Q: The target is a universal stress protein from Myxococcia.

Target sequence: MAPRVPARPDARSPRCSSRSRTVGSITRVERAMNLKILVPLDSTSTAADVLAAAIAEARWRGAGIVLLRAIDLPMEYPVEVYALSPNNVADILEENARTELSRVASGIPSDIPSSVLVEAGTPWRVICNVARGEDVAMVVMGAHDRRMLDGLLGTTASRVVNHIDRTVLVVRR

Starting binder: SEKEALKKKFREEFKKAYKENKDDMKKIAEEMGMDLDYDPDDEWDDEQDNFYLKFYIMFTVHMRRIKRQQ

The predicted pose of the binder on its target:
């Protein structure tokens, strides 16, 4: 759509603000800002509720969604793992995580831009680091990974809220 | 034993990787909250073997992501 330059701008009070470059240029600048909502997911049963909340926020804000999986590993290994190639183990871990996130992403309406990201590390640290590195507008995450007395946040959510410098929406259902 | 031989081979592989990637490993360990107080002359117990194996796998995941973005 080619913008048109107005024919006769200044009738003695030419209101110049609506000249030929108004709509297209403004739209492209706004798209370059790219608002993002970070959605860290684990394999809990609350992923659907978290994603639904993220979709609602994305529509309201005009934002895209970044799905995140943190890869964290156990503290002990069978001796056979010592013989494996680190690259082959990394391939398996990344492929499994990306396959799961892509399955979840297929439930995001196609009009909402989305991407998946897999990072290694402790979940709360990964979430805070990615939120800063991707400069997200907010994080939408689940409330619980383990039941606390009095309905307090789970360990991951509690740590994120206490360390992050971005808005966090905690989904309790 | 075969178990000890596998761990010894891993320790040597990690030592080489650390020499080649020391700055990156220290940075990544800090970001992960892992205390990488590595001394190549120390003998490891099983807990240390597991700790460094975990770190090495996670470091590899991180470095593969960086290389894909270059």
């Amino acid at each position: 759509m080619a913008p048109r330059v107005p024919a006769r701008p200044d009738a003695r009070s030419p209101r110049c603000s609506s000249r030929s470059r108004t709509v297209g240029s403004i739209t492209r600048v706004e798209r370059a800002m790219n608002l993002k909502i970070l959605v860290p997911l684990d394999s809990t049963s609350t992923a659907a509720d978290v994603l639904a909340a993220a979709i609602a926020e994305a529509r309201w804000r005009g934002a895209g969604i970044v799905l995140l999986r943190a890869i964290d590993l156990p503290m002990e290994y069978p001796v056979e793992v010592y013989a494996l190639s680190p690259n082959n183990v990394a391939d398996i871990l990344e492929e499994n995580a990306r396959t799961e996130l892509s399955r979840v992403a297929s439930g995001i309406p196609s009009d909402i831009p989305s991407s998946v990201l897999v990072e290694a590390g402790t979940p709360w640290r990964v979430i805070c680091n990615v939120a800063r590195g991707e400069d997200v507008a907010m994080v939408v995450m689940g409330a619980h990974d383990r039941r606390m007395l009095d309905g307090l946040l789970g360990t991951t959510a509690s740590r994120v809220v206490n360390h992050i410098d971005r808005t966090v929406l905690v989904v309790r259902r | 034993s075969e178990k000890e031989a596998l761990k010894k081979k891993f320790r040597e592989e990690f030592k080489k990787a650390y020499k080649e990637n020391k700055d990156d490993m220290k940075k990544i360990a800090e970001e992960m909250g892992m205390d990488l107080d590595y001394d190549p002359d120390d003998e490891w117990d099983d807990e240390q073997d597991n700790f460094y194996l975990k770190f090495y796998i996670m470091f590899t995941v991180h470095m593969r992501r960086i290389k894909r973005q270059q």

A: All structures and binding effects here are computed predictions, not experimental findings.

Q: The first variant has lysine in place of the binder's Val61 and methionine in place of its Arg64. The valine rests on the target's Ala90, Glu94 and Ala120, and the arginine forms salt bridges with target Asp91 and Glu94. Is predicted binding tighter, looser or the same?

A: Far looser in the model, with no reliable placement of the binder. Putting a charge on a largely nonpolar patch and removing salt bridges could each be responsible. The starting design remains the current lead.

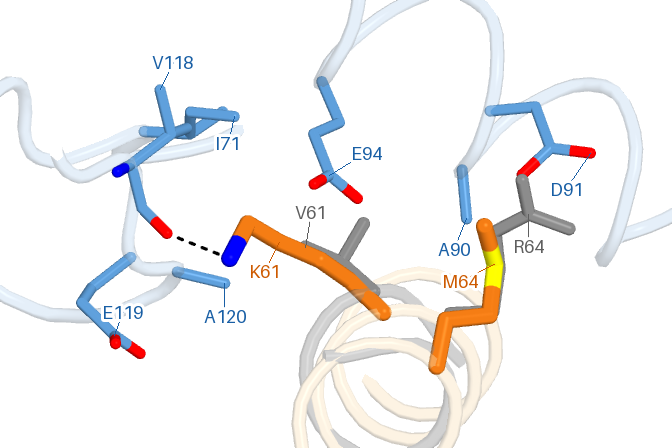
Lysine in place of Val61 and methionine in place of Arg64 near target Ala90, Asp91, Glu94 and Ala120, with old side chains gray, new ones orange and target residues blue. Each close-up shows one of several predicted models, with close polar atoms joined by dashes; the text counts only contacts that most of the models share.

Q: What predicted consequence does phenylalanine have in place of both Tyr56 and Val61? Tyr56 lies against target Pro86, and Val61 against Ala90, Glu94 and Ala120.

A: Modelled binding becomes stronger, making this the current lead. Phe56 keeps the proline contact, while Phe61 extends to target Ile71, Leu93, Val118 and Glu119. The ring probably fills space that valine leaves empty, although the replacements are not tested separately.

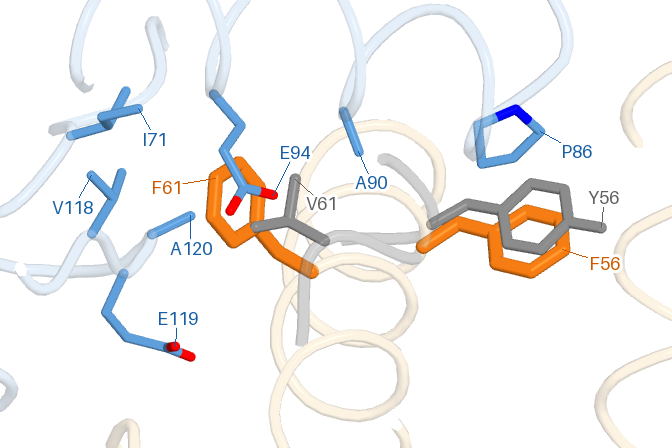
Phenylalanine in place of Val61 and Tyr56, with target Ile71, Pro86, Ala90, Val118 and Ala120.

Q: Binder Glu31 grazes target Arg125 and Asn129. Binder Lys54 hydrogen-bonds to the backbone of target Leu73 and leans on Leu73 and Tyr77. Do lysine in place of Glu31 and glutamate in place of Lys54 help the binder stick?

A: No, predicted binding is much worse, and no dependable complex emerges. Glutamate cannot donate lysine's hydrogen bond and may be repelled by nearby target Asp72, though Lys31 could also contribute.

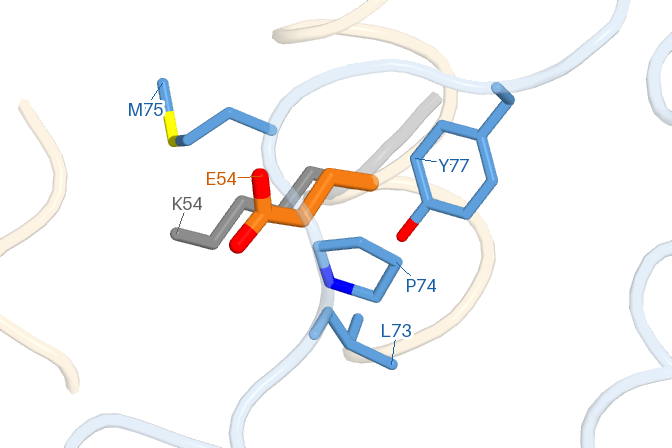
Glutamate in place of Lys54, beside target Leu73, Met75 and Tyr77.

Q: Verdict on lysine in place of Glu31 again, now with tryptophan in place of Phe61? Glu31 is peripheral, while Phe61 sits among target Ile71, Ala90, Leu93 and Val118.

A: Detrimental, by prediction. Tryptophan touches the same residues and Lys31 stays marginal, but binder Arg64 loses a hydrogen bond to the backbone of target Asn87. The larger ring may fit less well, or Lys31 may be unwelcome near target Arg125. This milder loss also points to Glu54 as the previous variant's main problem.

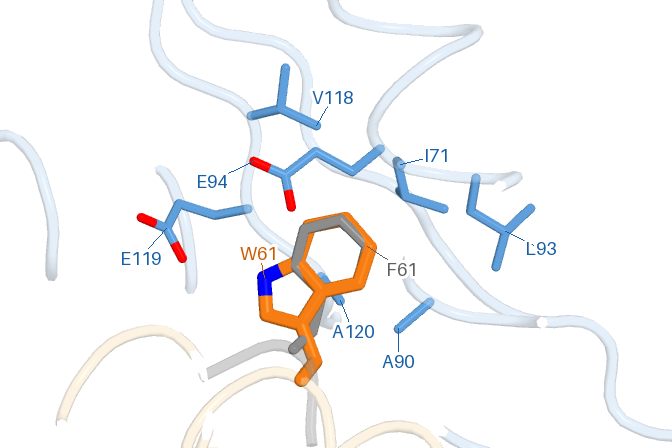
Tryptophan in place of Phe61, among target Ile71, Ala90, Leu93 and Val118.

Q: Would glutamine in place of Met32 and glutamate in place of Thr60 count as affinity-maturing in the model? Met32 touches target Gly121, and Thr60 touches Pro86 and Asn87.

A: Yes, predicted affinity rises, and this becomes the current lead. Gln32 hydrogen-bonds to the backbone of target Thr122, and its own backbone bonds to Arg125. Glu60 keeps threonine's contacts. An amide suits exposed loop backbone, so glutamine is the likelier contributor.

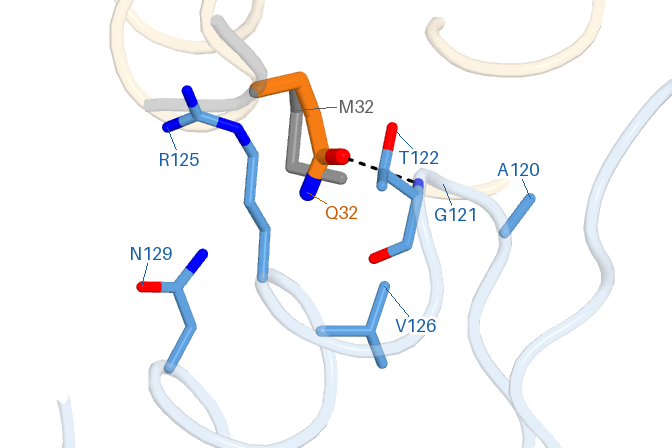
Glutamine in place of Met32, near target Gly121, Thr122 and Arg125.

Q: Next come histidine in place of Lys3, which touches target Val79, and lysine in place of Arg65, which lies along Leu117 and forms a salt bridge with Glu119. Tighter, looser or the same?

A: About the same in the model, so the current lead stands. His3 still meets Val79, and Lys65 keeps the salt bridge while giving up the packing. Either positive side chain seems adequate at 65.

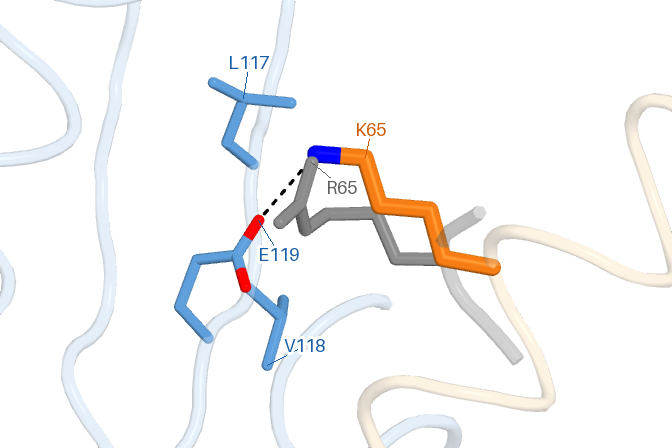
Lysine in place of Arg65, beside target Leu117 and Glu119.

Q: What follows from tryptophan in place of Asp46 and phenylalanine in place of Leu53? Asp46 just brushes target Tyr82, while Leu53 nestles against Tyr77, Val81 and Tyr82.

A: Predicted binding is essentially unchanged, and neither is kept. Trp46 finds no lasting partner. Phe53 adds target Ser85, Pro86 and Val89, so touching more residues need not bring a gain.

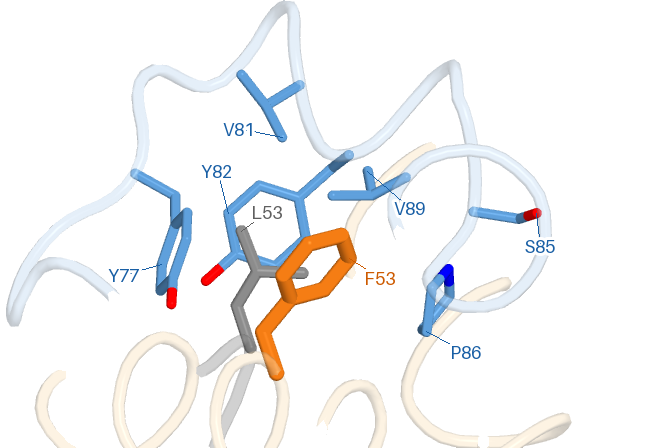
Phenylalanine in place of Leu53, among target Tyr77, Val81, Tyr82, Pro86 and Val89.

Q: Does the binder hold on better with tyrosine in place of Lys3 and valine in place of Asn50? Lys3 touches target Val79, and Asn50 hydrogen-bonds to Tyr82 and the backbone of Tyr77.

A: No, modelled binding is far worse. Tyr3 adds contact with target Tyr82, but Val50 merely rests on Met75 and Tyr77. Binder Asp49 also loses its backbone bond to Tyr82. Valine has no polar side-chain atoms, so the broken hydrogen-bond network is the probable cause.

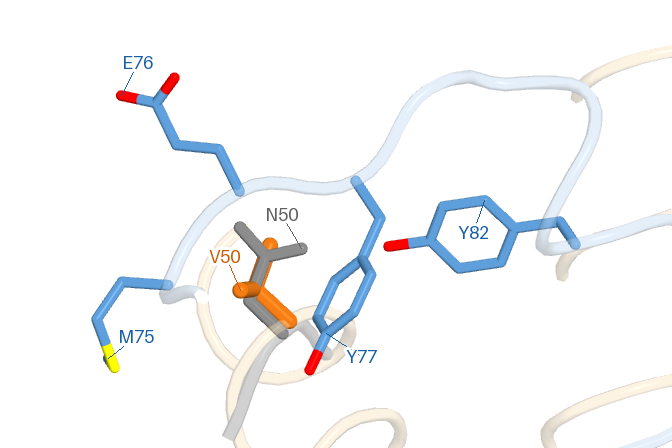
Valine in place of Asn50, near target Met75, Tyr77 and Tyr82.

Q: Verdict on phenylalanine in place of Leu6 and asparagine in place of Gln32? Leu6 contacts target Val79 and Ala83, and position 32 bonds to Thr122 and Arg125.

A: Strongly detrimental in the prediction. Phe6 lies against target Tyr82, Leu84 and Ser85 instead, and Asn32 loses the hydrogen bonds. Binder residues 49 and 50 also lose bonds to Tyr82 and Tyr77, respectively. The ring may shift the binder, and asparagine may be too short.

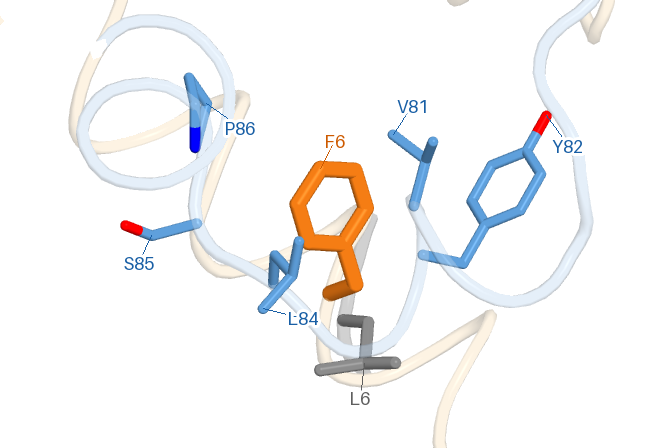
Phenylalanine in place of Leu6 near target Tyr82, Leu84 and Ser85, with the old binder laid onto the new pose.

Q: Does isoleucine in place of both Met58 and Glu60 mature affinity? Met58 covers target Ala120 and Gly121, and Glu60 meets Pro86 and Asn87.

A: Yes, computed affinity improves, giving a new current lead. Both keep those contacts, while Ile58 adds target Leu73 and Ile60 adds Ala90. Branched hydrocarbon side chains plausibly suit these nonpolar surfaces, though the credit cannot be divided.

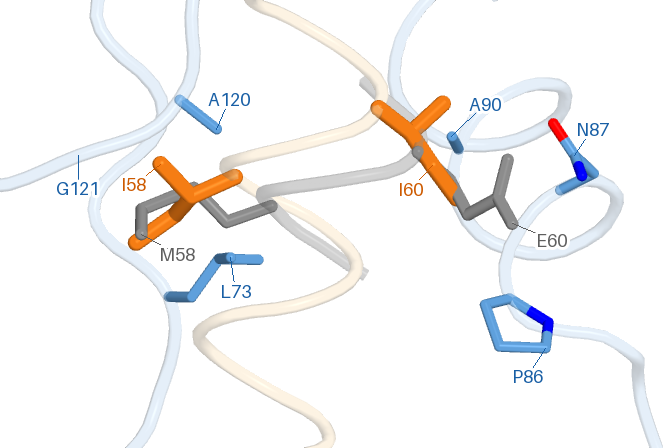
Isoleucine in place of Glu60 and Met58, with target Leu73, Pro86, Ala90 and Ala120.

Q: Now take asparagine in place of Gln32 with phenylalanine in place of Lys54. The old residues bond to the backbones of target Thr122 and Leu73, respectively. Tighter, looser or the same?

A: Much looser, as modelled. Asn32 again makes only glancing contact. Phe54 touches target Leu73 and Gly121 but cannot supply the hydrogen bond, and binder residues 49 and 50 lose bonds too. Lost polar anchoring at either site could explain the drop.

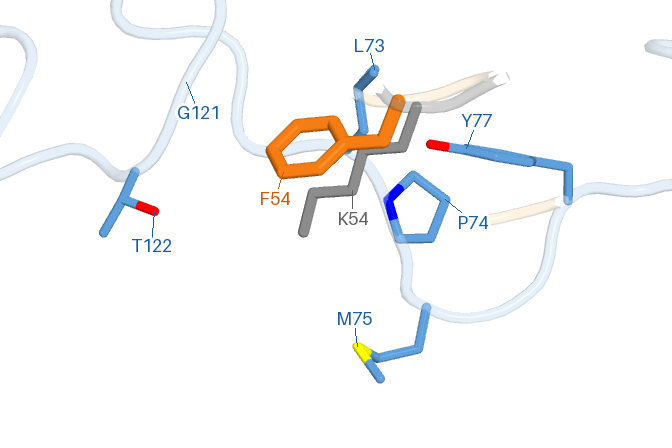
Phenylalanine in place of Lys54, near target Leu73, Tyr77 and Gly121.

Q: What is the effect of leucine in place of Phe10 and alanine in place of Asp49? Phe10 touches target Tyr82 and Pro86, while Asp49 lies against Tyr82 and bonds to it through the binder's backbone.

A: Binding is predicted to strengthen, and this variant becomes the current lead. Both positions keep their partners, and binder Lys3 now reaches Tyr82. The contacts explain little, but removing a charge beside the target's ring may help, and the backbone bond needs no aspartate.

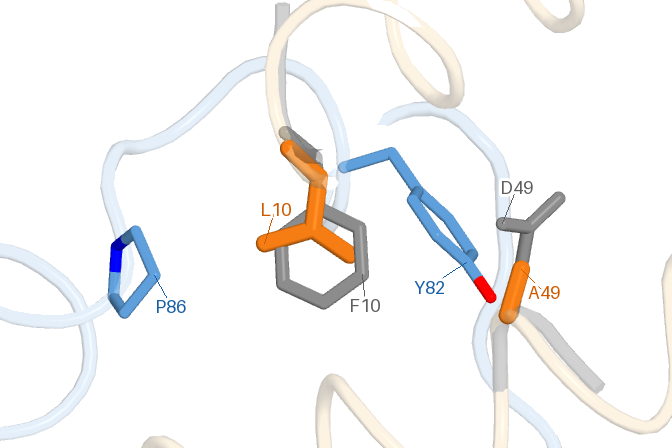
Leucine in place of Phe10 and alanine in place of Asp49, beside target Tyr82 and Pro86.

Q: Do methionine in place of Ile58 and isoleucine in place of Phe61 improve the grip? Ile58 touches target Leu73, Ala120 and Gly121, and Phe61 spans the patch from Ile71 to Ala120.

A: No, predicted binding stays roughly level, and the current lead holds. Met58 lets go of Leu73, and Ile61 of Ile71, Leu93 and Glu94. New contacts from binder His62 to target Glu119 and binder Gln69 to target Leu117 may compensate. A ring at 61 appears not to be essential.

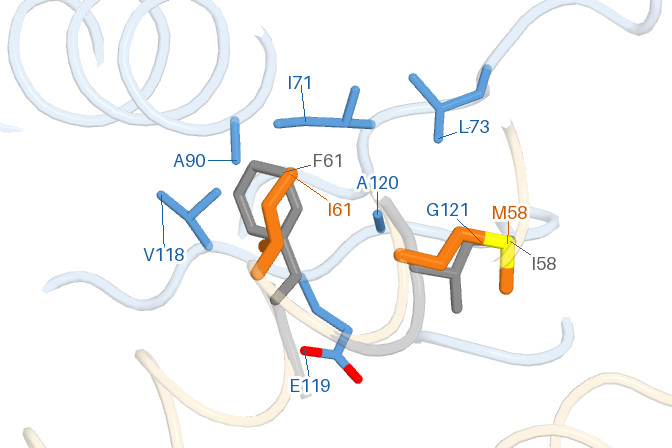
Isoleucine in place of Phe61 and methionine in place of Ile58, near target Ile71, Leu73, Ala90 and Ala120.

Q: Verdict on arginine in place of Lys54 and tyrosine in place of Phe56? Lys54 bonds to the backbone of target Leu73, and Phe56 rests on Pro86.

A: Neutral in the model, so neither is adopted. Arg54 preserves the bond and adds a salt bridge with target Asp72, consistent with a preference for a positive hydrogen-bond donor. Tyr56 keeps Pro86, which suggests that position 61 drove the earlier gain from the phenylalanine pair.

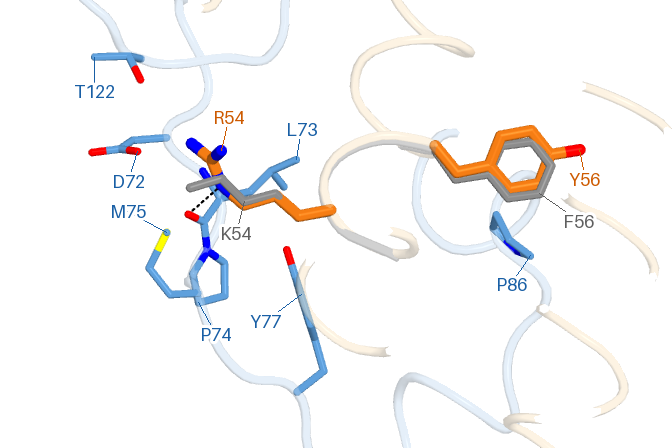
Arginine in place of Lys54 and tyrosine in place of Phe56, with target Asp72, Leu73, Tyr77 and Pro86.

Q: Would glycine in place of Glu30 and valine in place of Glu31 raise affinity? Glu30 skims target Arg125, and the backbone of Glu31 bonds to Asn129.

A: No, predicted affinity stays flat, leaving the current lead in place. Gly30 remains marginal, while Val31 rests on Asn129 and bonds through its backbone to Arg125. Neither glutamate side chain seems to contribute much.

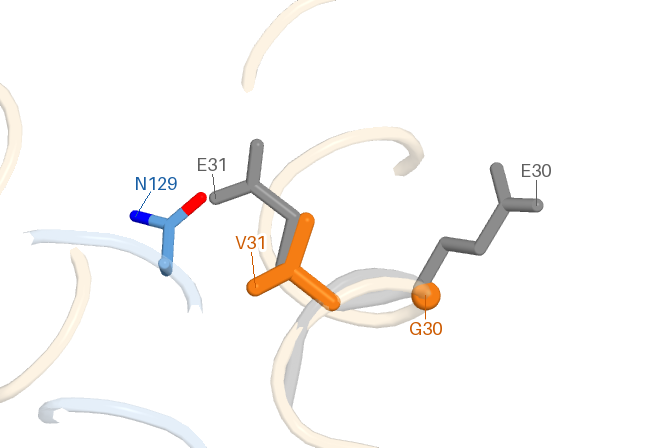
Valine in place of Glu31 and glycine in place of Glu30, with target Asn129.

Q: Tighter, looser or the same with arginine in place of Glu13 and glutamate in place of Gln69? Glu13 hardly reaches target Pro86, and Gln69 hydrogen-bonds to Glu134.

A: Much the same by prediction, and neither carries forward. Arg13 touches target Ser85, while Glu69 trades its bond for a like-charge approach to Glu134. These effects may cancel, or simply be small at the interface's edge.

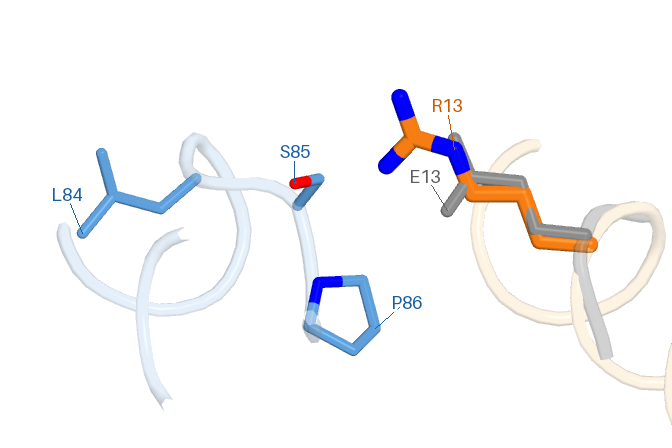
Arginine in place of Glu13, near target Leu84, Ser85 and Pro86.

Q: What happens with methionine in place of Lys54 and tyrosine in place of Arg64? Lys54 bonds to target Leu73, while Arg64 bonds to Asn87 and forms salt bridges with Asp91 and Glu94.

A: Modelled binding becomes far weaker, with no trustworthy pose. Neither replacement is positively charged, so both anchors are probably lost, though their separate costs are unknown.

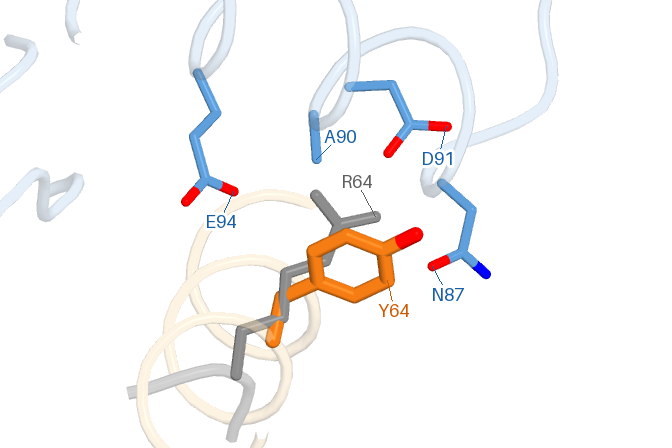
Tyrosine in place of Arg64 near target Asn87, Asp91 and Glu94, with the variant laid onto the earlier design's pose.

Q: Which design is best overall?

A: The current lead, which carries Leu10, Gln32, Ala49, Phe56, Ile58, Ile60 and Phe61. It is predicted to bind far better than the start, with a confidently modelled interface.

Final binder: SEKEALKKKLREEFKKAYKENKDDMKKIAEEQGMDLDYDPDDEWDDEQANFYLKFFIIFIFHMRRIKRQQ

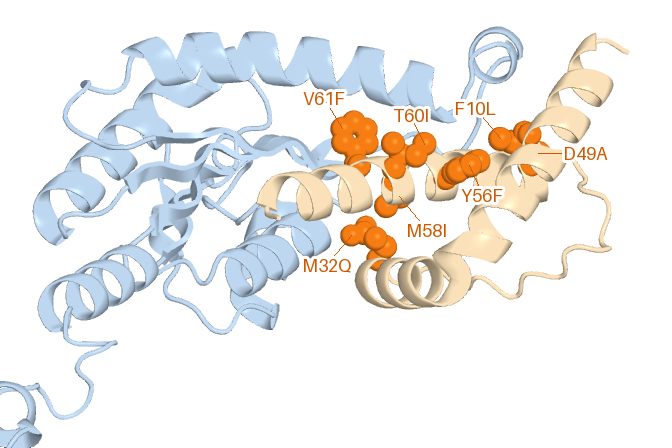
The final complex, with the target pale blue, the binder pale orange and side chains that differ from the start as orange spheres.

Q: What does this target want from a binder?

A: The predictions favor nonpolar packing held in place by polar anchors, mostly on the binder's second helix. Phenylalanine suits position 61, against target Ile71, Ala90 and Leu93, with isoleucine tolerated. Isoleucines suit 58 and 60, and an aromatic ring at 56 covers target Pro86. Binder Leu6, Leu10, Ala49 and Leu53 surround target Tyr82.

The favored anchors are asparagine at 50 for target Tyr77 and Tyr82, lysine or arginine at 54 for the Leu73 backbone, and glutamine at 32 for the Thr122 backbone. Arginine at 64 meets target Asp91 and Glu94, and a positive residue at 65 meets Glu119.

The predictions argue against removing the positive charge at 54 or 64, valine at 50, asparagine at 32, phenylalanine at 6, and lysine or tryptophan at 61. Each warning comes from paired replacements, so individual blame remains an inference.